User: The target is UPF0235 protein BB934_13985, from Alphaproteobacteria.

Target sequence: METSAWRVRPDGLEVRVRVTPRGGRDAIDGVETLSDGRPVLKVRVRAVPEDGAANEGVRRLLAKALKVPASAVSLEAGATARLKIFSISGEGGMLAAALAKLTGRESP

Starting nanobody, numbered sequentially along the chain: EVQLVESGGGLVQPGGSLRLSCAASDYISSIDLMGWYRQAPGKGREFVAAIFSDGGTHYADSVKGRFTISRDNSKNTVYLQMNSLRAEDTAVYYCAALLKSNWQRAYWGQGTQVTVSS

Here is the predicted structure of the unmutated complex.
């Protein structure tokens, strides 16, 4: 059962992302649960709704938010046009802690 | 280079408590996130807990409610209070730090052994 939008891996972090192109700005909007129960990280990017441009926008946004170089962020899969899987190389547990903080999912 | 030195490990009975310390040397004002990992015999390293420079905390599910991470900024030291210890908590515990400039690269201590046995 998927209970988080991200998953710690031995070499980093894997994140399920729902992308809104032409979002007016580049932003992480938080975590949303899809109608099928899967949590996703909501992101907006200024990029046009072309897949390559949107993917690059998300890659840069994640790299900036997690203070890693852009080369550390890769697109791994897309199940649909709106849902994508990205990976971030680094210390996965620490990166997950950072995403939890950024999205307000920290312990009280 | 950041150097991290762990202390406070030891042998304890199930249900007991230990407090680990991690002292950072040289330039802790540039540290954004500190935390603890552990590695049990024959297993990979596992995230335990992290504390941000602003005091926010995050815990692995396996330790929530039993472990508390804290930070003393005046001493550049992070602590892990471990309560209600179980045999499965037996591991070498490593301190880790991420710098404000680059979260991809972690700095590690040499580790301190915690053994929980009846």
């Amino acid at each position: 059962m998927e209970t988080s939008a991200w998953r710690v891996r031995p070499d980093g972090l894997e994140v399920r992302v729902r992308v809104t192109p032409r979002g007016g700005r580049d932003a992480i909007d938080g975590v949303e649960t899809l109608s099928d129960g899967r949590p996703v990280l909501k992101v907006r990017v200024r990029a046009v709704p072309e897949d390559g441009a949107a993917n690059e926008g998300v890659r840069r946004l994640l790299a900036k938010a997690l203070k890693v170089p852009a080369s550390a962020v890769s697109l791994e899969a897309g199940a649909t046009a709106r849902l994508k899987i990205f990976s971030i190389s680094g210390e996965g547990g620490m990166l997950a802690a950072a995403l939890a903080k950024l999205t307000g999912r920290e312990s009280p | 280079e950041v150097q991290l030195v762990e202390s406070g490990g030891g042998l304890v009975q199930p249900g007991g408590s230990l407090r680990l310390s991690c002292a950072a040397s040289d330039y802790i004002s540039s540290i954004d996130l500190m935390g603890w990992y552990r590695q049990a015999p024959g297993k990979g390293r596992e995230f335990v807990a992290a504390i941000f420079s602003d005091g926010g905390t995050h815990y692995a599910d396996s330790v929530k409610g039993r472990f508390t991470i804290s930070r003393d900024n005046s001493k550049n030291t992070v602590y892990l209070q471990m309560n209600s210890l179980r045999a499965e908590d037996t591991a070498v515990y490593y301190c880790a730090a991420l710098l404000k400039s680059n979260w991809q690269r972690a700095y590690w201590g040499q580790g301190t052994q915690v053994t929980v046995s009846s």

Reply: All structures and binding effects here are computed predictions, not measurements.

User: W103Y/Q104L would impair recognition of the target. True?

Reply: Not true; predicted recognition improves. In CDR3, Tyr103 keeps the tryptophan's contacts with target Leu66, Lys67 and Ala98, including a backbone hydrogen bond to Lys67, and also reaches Leu95. Leu104 stays against target Pro69 but gives up Val68 and a hydrogen bond to Ser89. Binder Lys100 gains a backbone hydrogen bond to target Lys67. Either swap could be responsible, and this design becomes the template for further swaps.

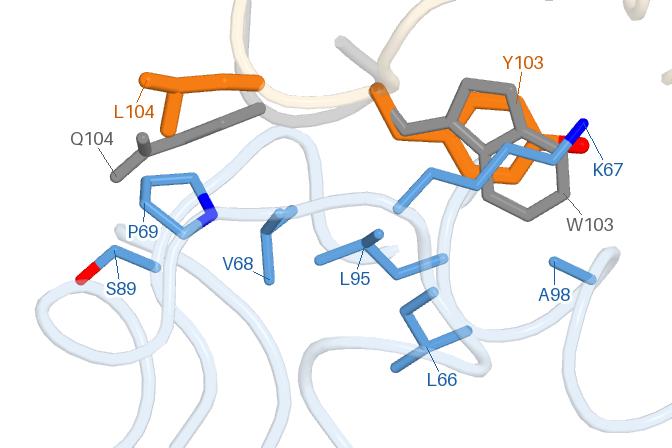
W103Y/Q104L near target Leu66, Lys67, Pro69 and Leu95, with old side chains gray, new ones orange and target residues blue. Each close-up shows one of several predicted models, with close polar atoms joined by dashes; the text goes by what most predictions agree on, which may be fewer bonds.

User: Does Y103E/L104I confer improved recognition of the target?

Reply: No, predicted recognition worsens sharply, and no reliable binding arrangement emerges. Glutamate replaces a ring resting on target Leu66, Leu95 and Ala98, and a charge probably suits that nonpolar patch poorly. The template stays.

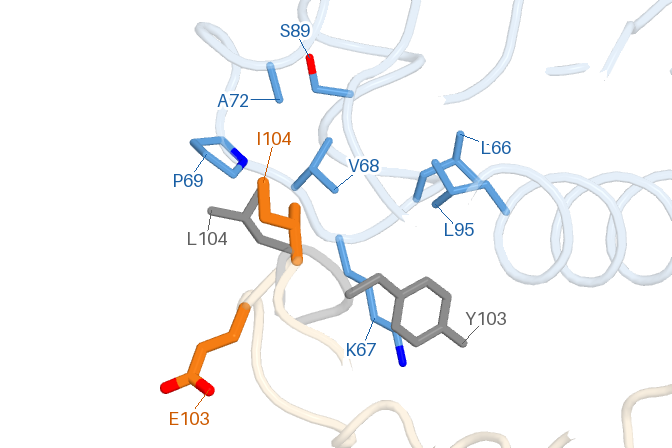
Y103E/L104I laid onto the template's pose, near target Leu66, Lys67, Pro69 and Leu95.

User: Is L33S/L98D/Y103G expected to keep, gain or lose binding?

Reply: It is expected to lose a great deal, so the template stands. Binder Leu33 and Leu98 both lie against target Met94, and the swaps make them polar while also removing the Tyr103 ring. The complex cannot be modelled with confidence, but lost hydrophobic packing is a plausible cause.

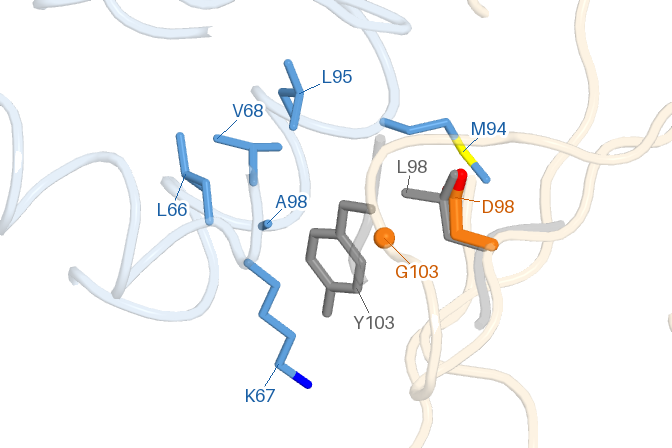
Y103G and L98D laid onto the template's pose, near target Lys67, Met94 and Leu95.

User: If we introduce D32Y/D54E/L98H, should we expect the binder to improve?

Reply: No, expect a steep decline, with no dependable pose. Tyrosine cannot reproduce binder Asp32's salt bridge to target Lys67, and histidine brings polarity beside target Met94. Glu54 keeps the charge that pairs with target Lys101, though on a longer arm. The effects cannot be separated, and none of the swaps is kept.

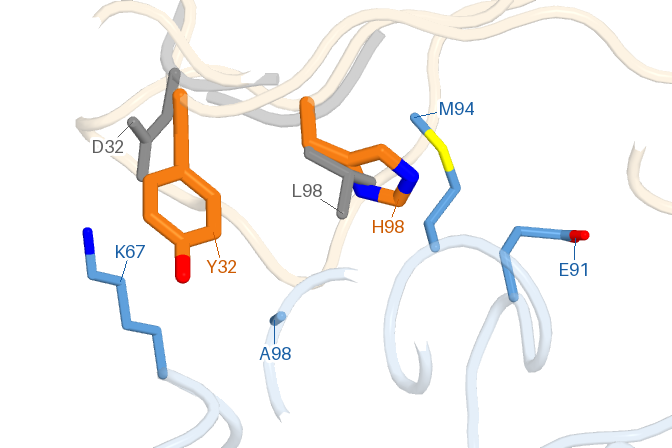
L98H and D32Y laid onto the template's pose, near target Lys67, Glu91 and Met94.

User: With D54W/Y59F, is binding tightened or loosened?

Reply: Loosened, by the look of the prediction. In CDR2, Trp54 lies against target Lys101 and Glu106 but forfeits the salt bridge to Lys101, while Phe59 largely loses the tyrosine's contact with target Ser107. The new packing apparently fails to repay those losses. The template is unchanged.

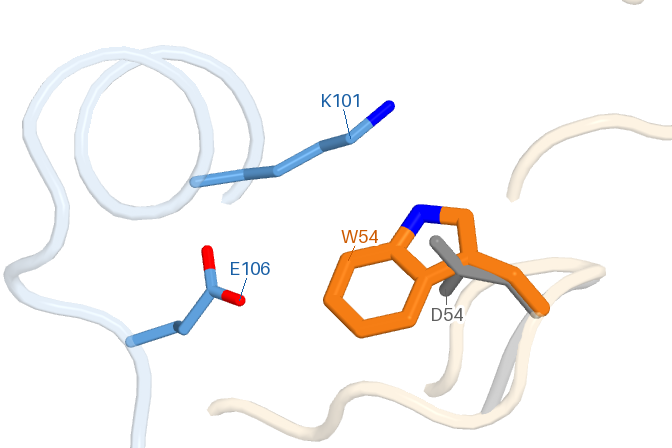
D54W beside target Lys101 and Glu106.

User: Would the binder bind better or worse after A50V/L98F?

Reply: Neither; predicted binding is similar, so the template stays. Binder position 50 hardly meets the target either way. Phe98 keeps target Met94 and adds Glu91, but binder Tyr37 loses its packing and hydrogen bond with Met94. These and other shifts may cancel out.

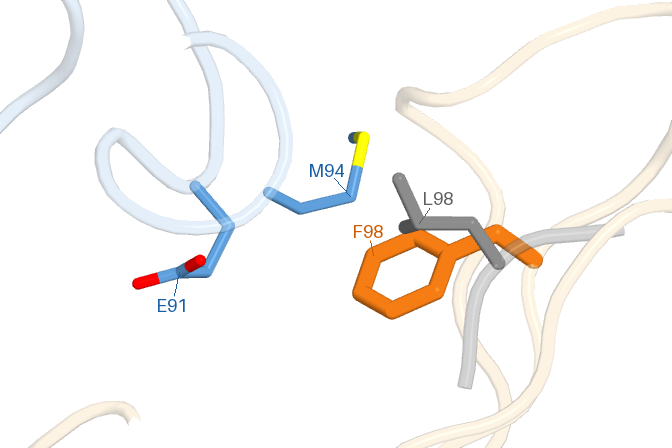
L98F beside target Glu91 and Met94.

User: L33K/Y103S would impair recognition of the target. True?

Reply: True, predicted recognition is severely impaired, and the binder finds no convincing placement. Lysine puts a charge where Leu33 meets target Met94, and serine is probably too small to cover Tyr103's patch around target Leu66 and Leu95. Both swaps are dropped.

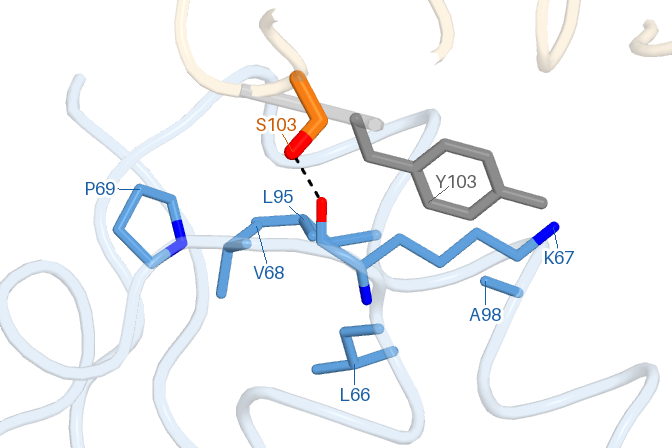
Y103S near target Leu66, Lys67, Leu95 and Ala98.

User: Does F52K/A97F confer improved recognition?

Reply: No, predicted recognition worsens. Binder Phe52 covers Ala97, Ala98 and Lys101 on a target helix. Lys52 retains only Lys101 and sits near target Lys67, where like charges may repel. Binder Tyr103 also loses target Ala98. The binder's own position 97 only grazes target Met94, before and after. The template holds.

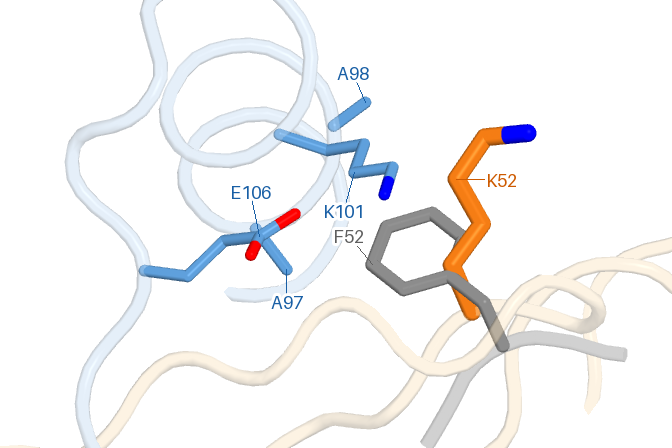
F52K near target Ala97, Ala98, Lys101 and Glu106.

User: Is A50N/Y103R/L104I expected to keep, gain or lose binding?

Reply: A heavy loss is expected, leaving the template in place. There is no trustworthy pose to inspect, but Arg103 would bring a charge to the nonpolar patch around target Leu95. Asn50 and Ile104 may also contribute.

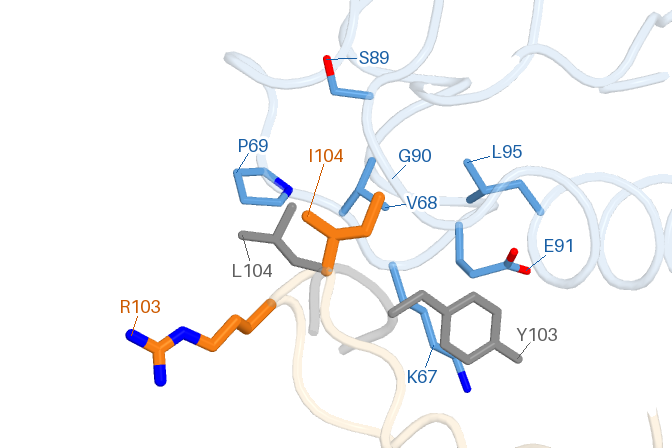
L104I and Y103R near target Lys67, Pro69, Glu91 and Leu95.

User: If we introduce L104I alone, should we expect improvement?

Reply: No, expect no meaningful change. Isoleucine rests on target Pro69 as leucine does, and new contacts elsewhere bring no clear benefit. This suggests that the accompanying swaps drive the losses in the earlier Ile104 designs. The template keeps Leu104.

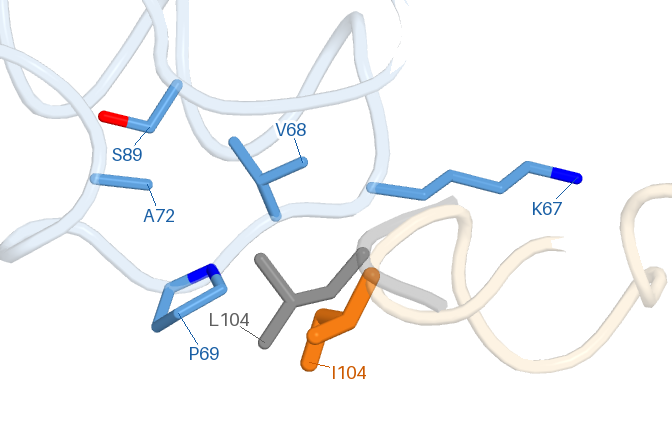
L104I near target Val68, Pro69, Ala72 and Ser89.

User: With A96V/K100H, is binding tightened or loosened?

Reply: Tightened, according to the prediction. In CDR3, Ala96 only brushes target Met94, whereas the larger valine packs against it, as framework Phe47 now does too. His100 loses Lys100's backbone hydrogen bond to target Lys67. A snugger enclosure of Met94 may explain the gain, although neither swap is isolated. Both enter the template.

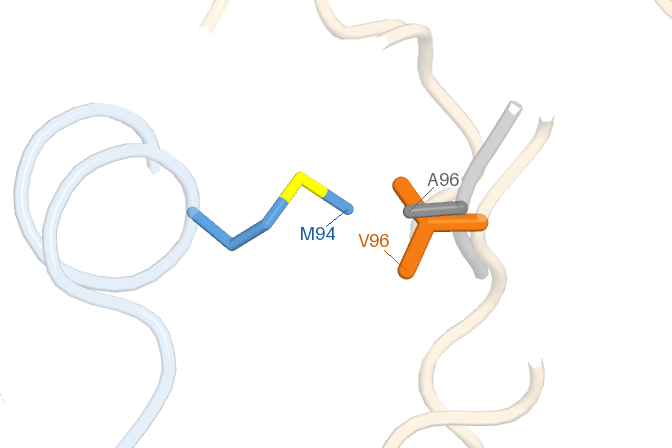
A96V beside target Met94.

User: Would the binder bind better or worse after D32L/N102S?

Reply: Far worse, the prediction says, with no credible docking. Leucine removes binder Asp32's salt bridge to target Lys67. Binder Asn102 only skims target Lys67 and Pro69, so the lost charge pair seems the likelier cause. Neither swap is kept.

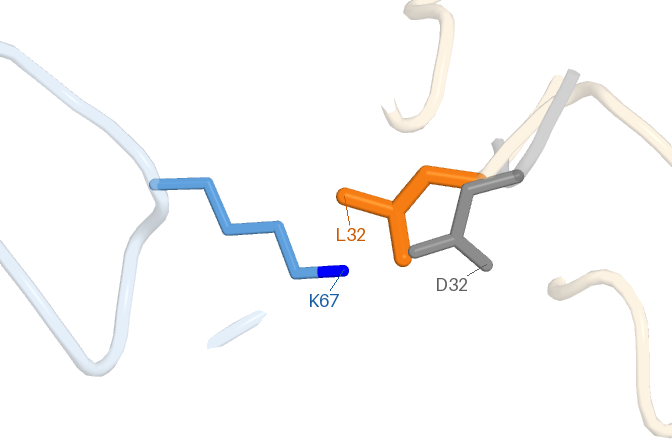
D32L beside target Lys67.

User: G56Y would impair recognition of the target. True?

Reply: Not true; recognition is predicted to improve. Gly56 in CDR2 has no consistent contact, while tyrosine reaches target Lys101. The ring probably helps by covering the hydrocarbon stretch of that lysine. Tyr56 joins the template.

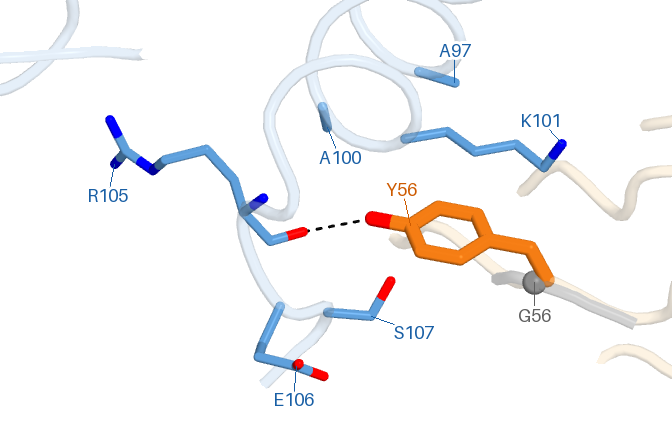
G56Y near target Ala97, Ala100, Lys101 and Glu106.

User: Does H58R confer improved recognition?

Reply: No, predicted recognition worsens. Arg58 keeps the histidine's contact with target Ala97 and adds target Ala100 and a hydrogen bond to the Glu106 backbone. These contacts do not explain the decline. The template retains His58.

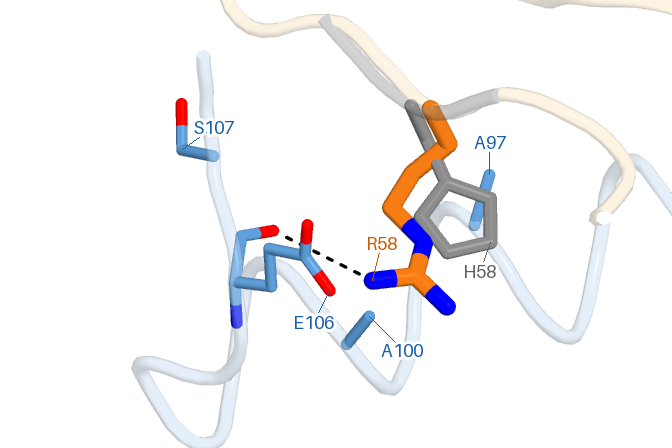
H58R near target Ala97, Ala100, Glu106 and Ser107.

User: Is L33I/Y56T/H58R expected to keep, gain or lose binding?

Reply: It is expected to gain binding, and it becomes the template. Ile33 still meets target Met94, and Thr56 still meets target Lys101. Arg58 now lies against target Ala97 and Glu106 and hydrogen bonds to the Arg105 backbone, while binder Phe47 adds target Ala97. Since H58R alone is unfavorable, context seems to matter. The smaller Thr56 may leave arginine more room, or Ile33 and Thr56 may supply the gain themselves.

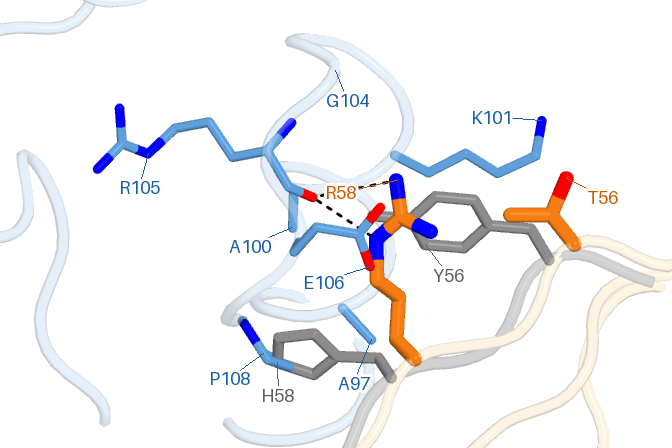
H58R and Y56T near target Ala97, Lys101, Arg105 and Glu106.

User: If we introduce D32F/G35S, should we expect improvement?

Reply: No, expect a large decline, with the binding arrangement left uncertain. Phe32 cannot form the aspartate's salt bridge to target Lys67, and Ser35 adds a polar side chain where glycine sits at the edge of target Met94. Either could hurt, and the template stays.

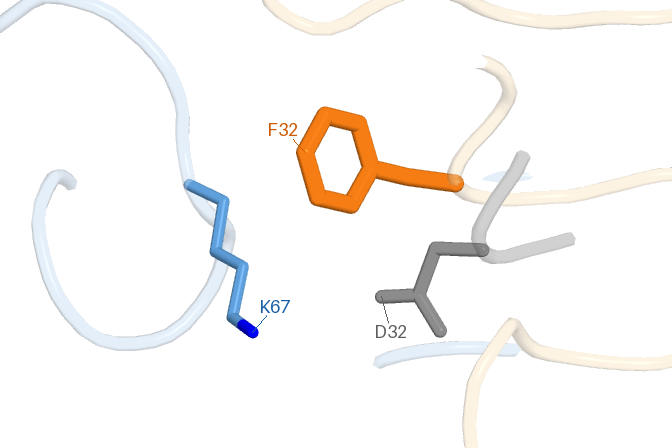
D32F beside target Lys67.

User: Which design is best overall?

Reply: The one that adds L33I/Y56T/H58R, with predicted binding far better than at the start. Relative to the starting nanobody, it carries L33I/G56T/H58R/A96V/K100H/W103Y/Q104L.

Its sequence: EVQLVESGGGLVQPGGSLRLSCAASDYISSIDIMGWYRQAPGKGREFVAAIFSDGTTRYADSVKGRFTISRDNSKNTVYLQMNSLRAEDTAVYYCVALLHSNYLRAYWGQGTQVTVSS

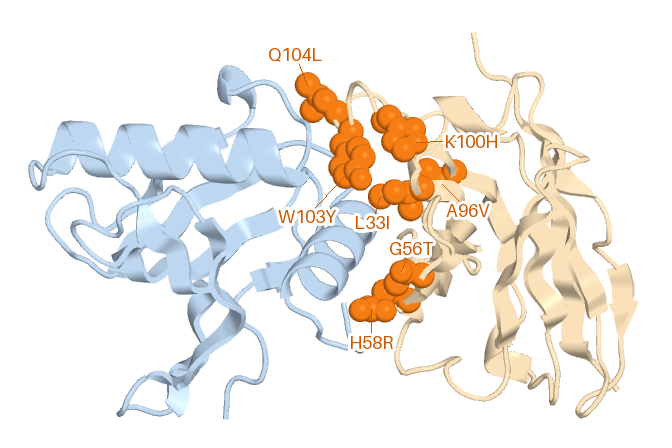
The whole final complex, with the target pale blue, the binder pale orange and side chains that differ from the start as orange spheres.

User: What does this target want from a binder?

Reply: The predictions favor a hydrophobic enclosure for target Met94, built from binder Ile33, Phe47, Val96 and Leu98, with Tyr37 adding hydrogen bonds to the target backbone. They also favor aromatic rings at binder 103, against target Leu66, Lys67 and Leu95, and at binder 52, against target Ala97 and Ala98. Either leucine or isoleucine at binder 104 suits target Pro69.

Around that core, they favor binder Asp32 and Asp54 paired with target Lys67 and Lys101, plus a side chain at binder 56, tyrosine or threonine, that reaches Lys101. Arg58 appears in an improved design only alongside Ile33 and Thr56.

They disfavor designs that remove either acid, put polar or charged residues around target Met94, or trade the rings at binder 52 and 103 for charges, or the one at 103 for a tiny residue. Those warnings come from combined swaps, so each position's share remains an inference.